Designing a minibinder against a bacterial DUF6817 protein

The target is a bacterial DUF6817 domain-containing protein.

Target sequence: MTDPQYKAMTRFLRDIGTESVPHTDTVFLAHLIGVYNDLRDWNASTAVCRAGMFHSIYGTEMFQTFALPLEQRDEVRELIGDHAEFVAWVNCVMDRETFDQQLDASAPYSIRNRVTGEPIEMDETQFTDLCIVHLCDWLEQLPRLKKWDFRRGPYRKIAERLGGIALSSFDDVYADEPAEPAASA

Starting binder sequence: MDYEGWTDEQILREANRRYLEREAQRAESGEPASPAEPLQEVRDDLADISKRAGTYSEESVMADLNIMMHV

All structures and effects on binding described here are computed predictions, not laboratory measurements.

The first candidate changes the starting binder, our initial reference, by Asp64 to Ser and Val71 to Glu. Following these swaps, it is predicted to bind more weakly. Ser64 gives up a salt bridge to target Lys147. Glu71 gains salt bridges to target Arg96 and Arg151 and a hydrogen bond to Tyr155, but loses valine's contact with Trp138. The new polar bonds may not repay these losses, though neither swap can be singled out.

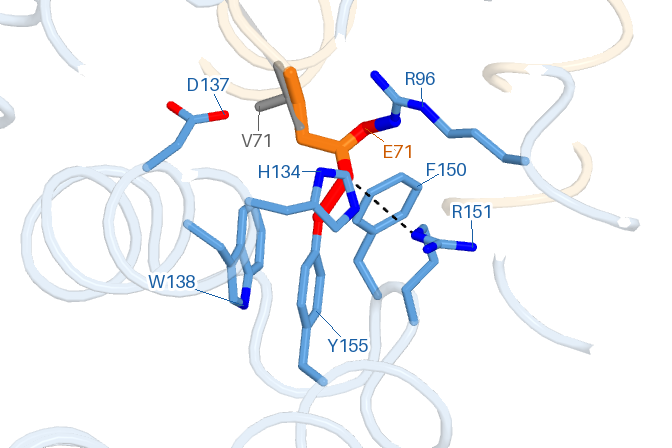
Val71 to Glu, with the old side chain gray, the new one orange, and target residues including Arg96, Trp138 and Arg151 blue. These views use one predicted model apiece and draw its polar contacts as dashes; the text goes by what most predictions agree on, which may be fewer bonds.

Carrying Tyr19 to Met and Met68 to Val, the modelled complex appears less stable than the reference. Position 19 still meets target Phe63, while position 68 moves from target Met62 to Phe63, and binder Met69 loses its contact with that ring. An aromatic ring and a long, flexible chain may fit this patch better than their replacements.

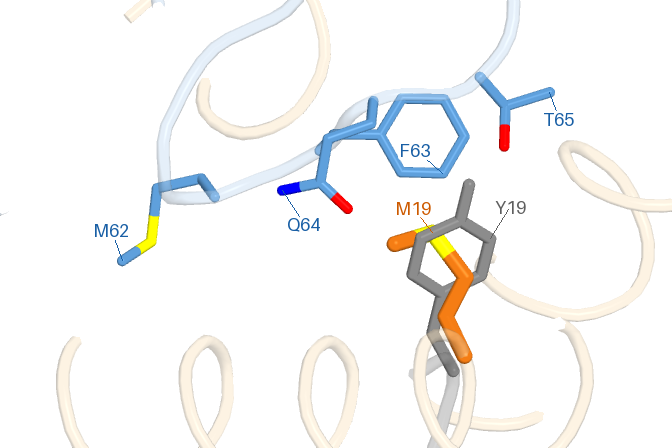
Tyr19 to Met, beside target Met62, Phe63, Gln64 and Thr65.

The predicted effect of Ser60 to Asp on binding is strongly negative. Serine hydrogen-bonds to target Lys147, and aspartate might seem a natural partner for that lysine. Yet the candidate cannot be placed reliably on the target, so there are no new contacts to explain the loss.

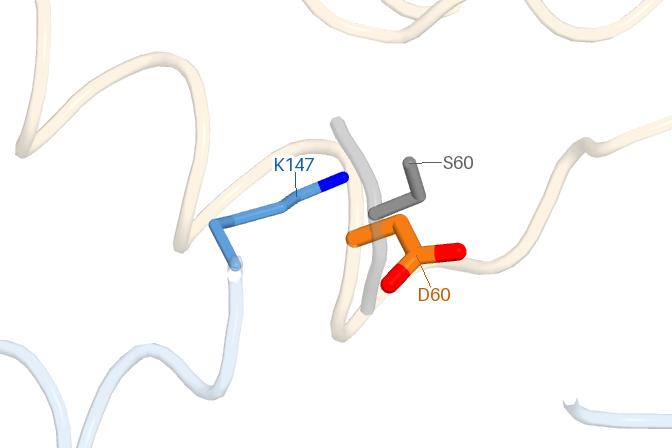
Ser60 to Asp, with target Lys147.

Carrying Leu12 to Met, Ile67 to Val and Met68 to Ala, the binder is greatly impaired in predicted binding. Met12 keeps target Phe150 and adds Met62. Val67 stays against target Trp138 and Phe150 but trades Lys147 for Leu145, while Ala68 meets Phe63 instead of Met62. Shortening two neighbors in the binder's third helix plausibly leaves the interface underfilled, although the three effects cannot be separated.

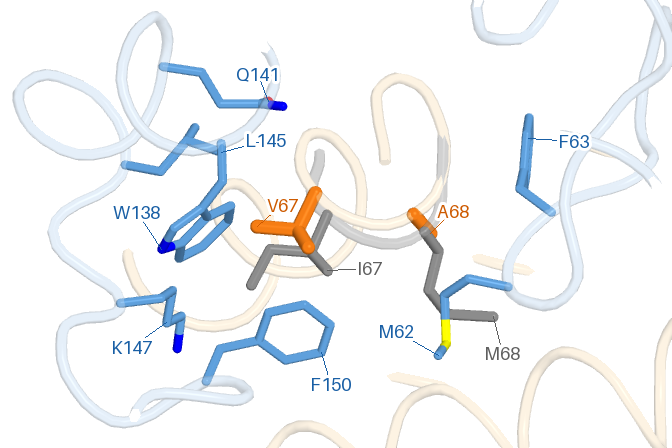
Ile67 to Val and Met68 to Ala, among target Met62, Phe63, Trp138 and Phe150.

Where Asn16 to Glu is made, predicted affinity falls sharply. Asparagine lies against target Met62 and hydrogen-bonds to the backbone of Glu61, whereas the glutamate candidate has no dependable bound arrangement. A longer, negative side chain that cannot donate a hydrogen bond may be unwelcome near the acidic Glu61.

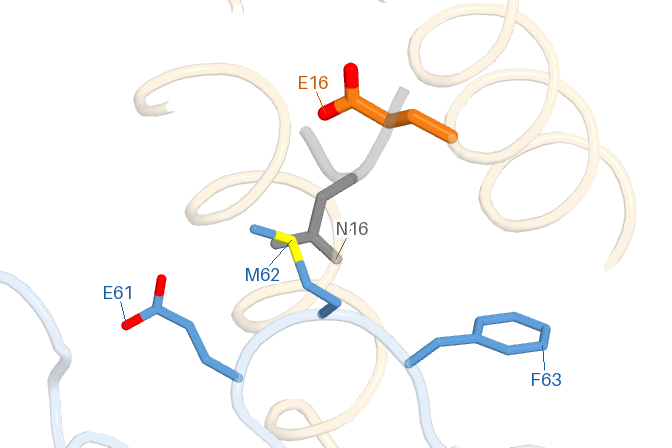
Asn16 to Glu, laid onto the reference pose beside target Glu61, Met62 and Phe63.

With Asp64 to Ser and Asn66 to Met, the binder is expected to bind about as tightly as the reference, which stays unchanged. The salt bridge to target Lys147 disappears, and methionine rests on target Leu145 as asparagine does. Either that bridge matters little or the more hydrophobic residue at 66 makes up for it.

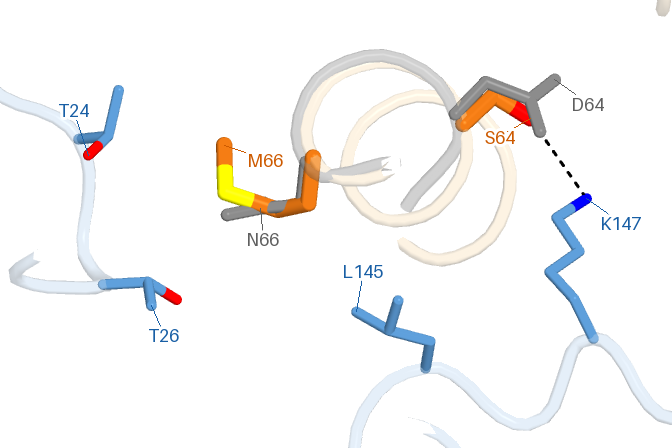
Asn66 to Met and Asp64 to Ser, near target Leu145 and Lys147.

Following Glu9 to Asp, Val42 to Lys and Ala63 to Glu, the binder is predicted to bind far more weakly. In the reference, Glu9 only grazes target Phe150 and Arg151, Val42 grazes Phe63, and Ala63 nestles against Leu145 and Lys147. No trustworthy placement emerges for the candidate. New charges beside hydrophobic surfaces are a possible cause, but no one swap is isolated.

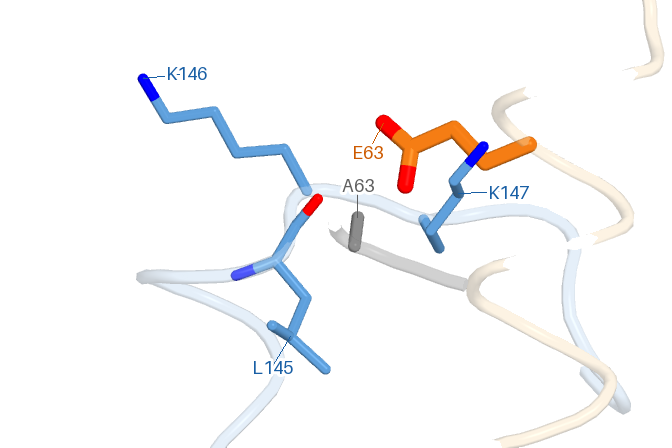
Ala63 to Glu, laid onto the reference pose beside target Leu145, Lys146 and Lys147.

Carrying Glu9 to Arg and Pro35 to Lys, the computed complex appears less stable than the reference. Arg9 loses glutamate's faint contact with target Phe150 and Arg151. Lys35 settles against target Ser20, which proline only brushes, and binder Val71 gains target Phe150. These contacts do not readily explain the decline.

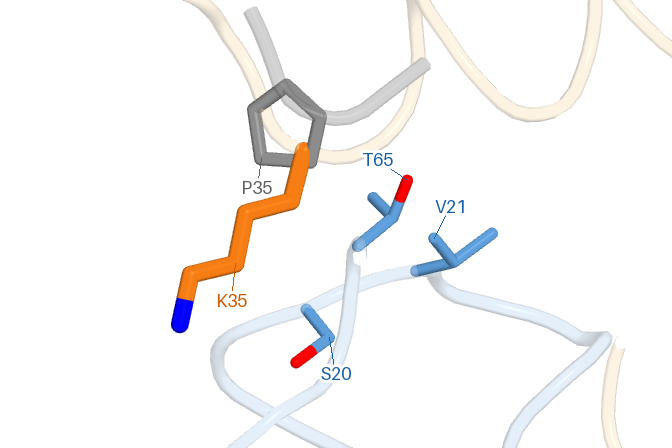
Pro35 to Lys, near target Ser20, Val21 and Thr65.

The effect of Glu9 to Trp on modelled binding is strongly negative. Where glutamate hardly reaches the target, tryptophan lies against its Met62 and Phe150. That looks like a good hydrophobic match and leaves the loss unexplained: added contact need not make a better design.

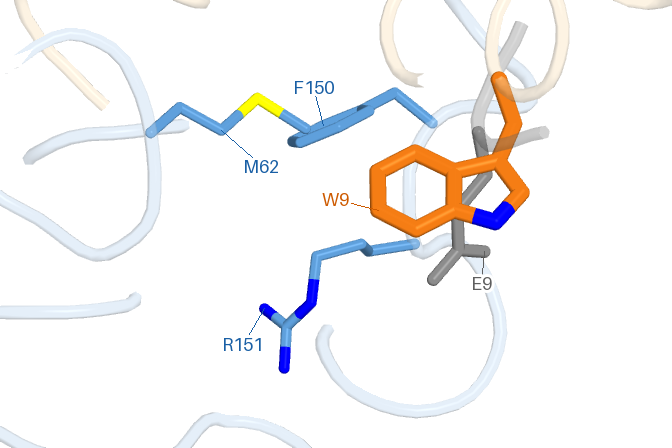
Glu9 to Trp, with target Met62, Phe150 and Arg151.

Carrying Pro38 to Thr, the binder is improved in predicted binding and becomes the reference. Proline, in the second helix, has no lasting target contact, while threonine meets target Phe63 and Thr65. Binder Leu12 also gains target Met62, and binder Asn16 and Tyr19 hydrogen-bond to the target backbone at Met62 and Gln64, respectively. Removing proline's rigid ring may let the binder sit more closely against this loop.

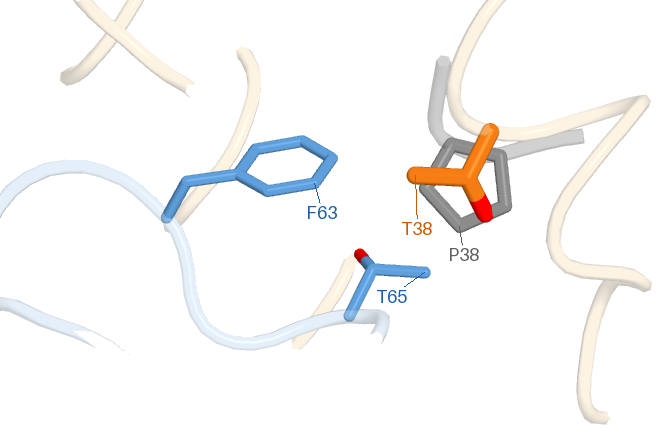
Pro38 to Thr, beside target Phe63 and Thr65.

Where Arg43 to Ile and His70 to Phe are made, predicted affinity climbs, and both swaps join Thr38 in the reference. Position 43 has no consistent target contact before or after. Phe70 keeps histidine's contacts with target Phe28 and His31 and its backbone hydrogen bond to His55, and also reaches Leu32. Elsewhere, binder Asn16, Val42 and Met68 gain contacts with target Met62, Phe63 and Thr60, respectively, while Tyr19 loses a hydrogen bond to Gln64. A nonpolar ring probably suits the pocket around position 70, though Ile43 could contribute indirectly.

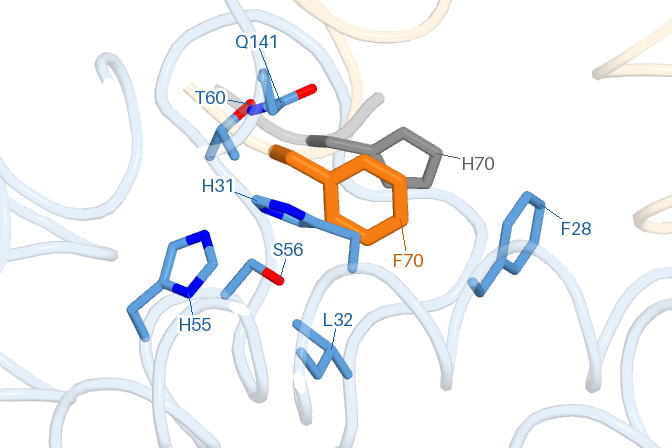
His70 to Phe, among target Phe28, His31, Leu32 and His55.

With Glu9 to Asp, Leu39 to Arg and Asn66 to His, the binder is expected to bind much less tightly. Asp9 draws back from target Phe150, Arg39 abandons leucine's contact with target Phe66, and His66 stays on Leu145. Binder Pro35 also loses target Phe66, and binder Tyr19 loses hydrogen bonds to Gln64 and Thr65. A looser hold on this target loop may outweigh the contacts gained elsewhere.

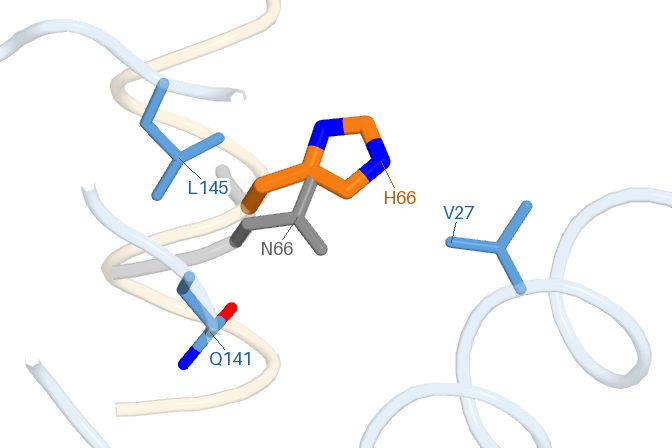
Asn66 to His, near target Val27, Gln141 and Leu145.

Following Ile67 to Met and Val71 to Leu, the binder is predicted to bind far more weakly. Both positions keep their partners, with Met67 adding target Leu145 and Leu71 adding target Phe150. The contacts alone do not account for this; perhaps the compact, beta-branched originals fit better around target Trp138.

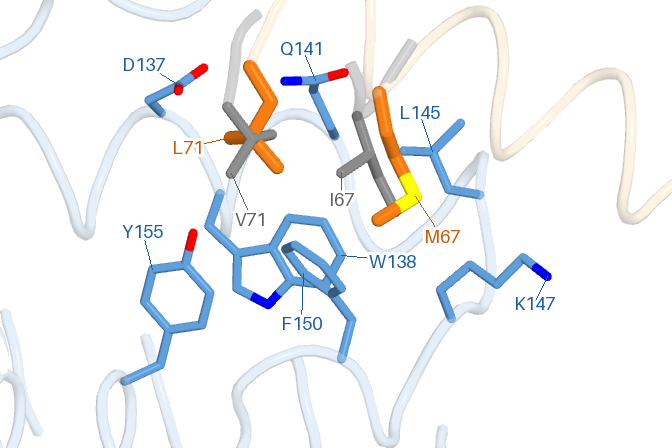
Val71 to Leu and Ile67 to Met, among target Trp138, Leu145, Lys147 and Phe150.

Carrying Asn16 to His, the modelled complex appears less stable than the reference. Histidine still lies on target Met62, but the hydrogen bond shifts from the backbone of Met62 to that of Glu61. The bulkier ring may fit this loop less comfortably than a small amide.

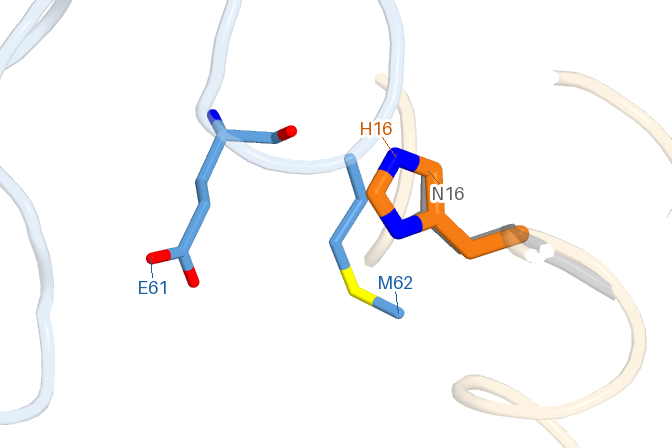
Asn16 to His, beside target Glu61 and Met62.

The computed effect of Ala63 to Asp on binding is strongly negative. Aspartate keeps target Leu145 but loses alanine's contact with Lys147, forming no salt bridge. Leu145 also exchanges binder Asn66 for Ile67. Together with the earlier candidate containing Glu63, this suggests that the spot has little tolerance for an acidic side chain.

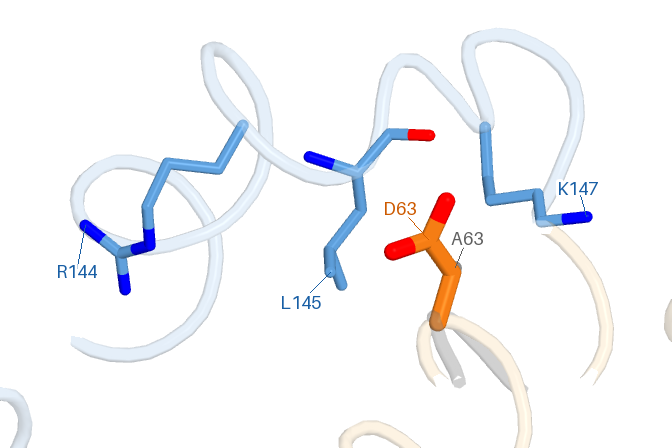
Ala63 to Asp, near target Arg144, Leu145 and Lys147.

Carrying Ile67 to Arg, the binder is severely impaired in predicted binding. Isoleucine sits among target Trp138, Lys147 and Phe150, and with arginine no convincing complex is found. Burying a positive charge here, next to a lysine, is likely to be costly.

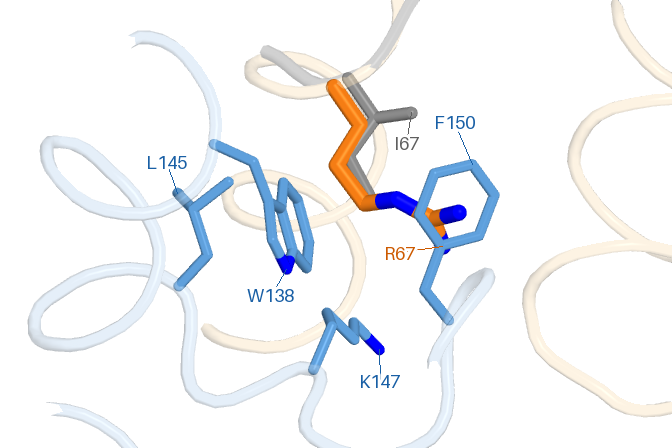
Ile67 to Arg, laid onto the reference pose among target Trp138, Leu145, Lys147 and Phe150.

Where Ile67 to Ala is made, predicted affinity drops steeply, and the binder's placement is again uncertain. Alanine adds no charge but removes most of the side chain that meets target Trp138 and Phe150. We can infer that this space needs filling.

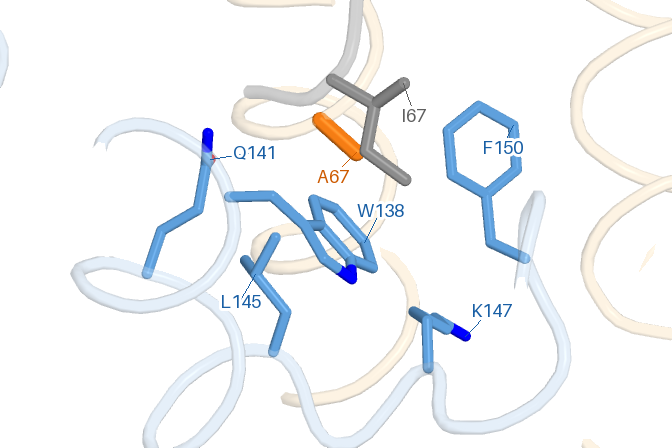
Ile67 to Ala, with target Trp138, Leu145, Lys147 and Phe150.

With Asp64 to Gln, Leu65 to Ala and Asn66 to Phe, the binder is expected to bind more tightly, and all three swaps are kept. Gln64 gives up the salt bridge to target Lys147, and position 65 has no stable target contact either way. Whereas asparagine meets only target Leu145, binder Phe66 also reaches Phe28, His31 and Gln141. Binder Leu39 gains target Phe63, while Leu12 loses Met62. The broad aromatic contact is the likeliest benefit, although it is not tested alone.

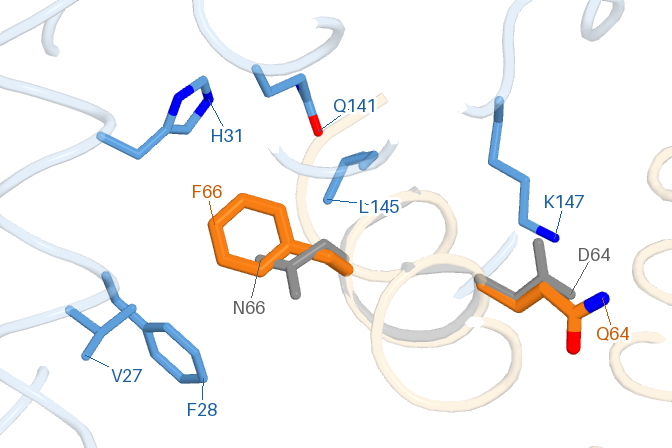
Asn66 to Phe and Asp64 to Gln, among target Phe28, His31, Gln141, Leu145 and Lys147.

This candidate is the best overall and is predicted to bind far better than the start, with a confidently modelled interface. It carries Pro38 to Thr, Arg43 to Ile, Asp64 to Gln, Leu65 to Ala, Asn66 to Phe and His70 to Phe.

Final binder sequence: MDYEGWTDEQILREANRRYLEREAQRAESGEPASPAETLQEVIDDLADISKRAGTYSEESVMAQAFIMMFV

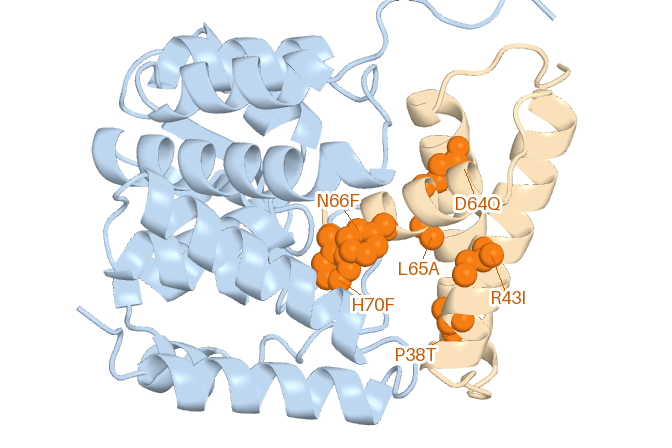
The final complex, with the target pale blue, the binder pale orange, and side chains that differ from the start as orange spheres.

For this target, the predictions favor a closely fitted hydrophobic face on the binder's third helix. Phenylalanines at 66 and 70, each introduced alongside other swaps, cover target Phe28 and His31. Binder Ile67 fills the space by target Trp138 and Phe150, flanked by a small Ala63 and a compact Val71. The binder's backbone at 68, 70 and 71 hydrogen-bonds to target Thr60, His55 and Arg96, respectively.

Along the target loop from Met62 to Phe66, the predictions favor a small neutral amide at binder position 16, tyrosine at 19, threonine at 38, and hydrophobic side chains at 39, 42, 68 and 69. Target Lys147 retains binder Asp8 and Ser60 as polar partners, while its salt bridge to position 64 appears dispensable. The predictions disfavor acidic residues at binder positions 16, 60 and 63, tryptophan at 9, and every candidate that replaces Ile67. A nearby opposite charge or an extra contact is not enough on its own to improve predicted binding.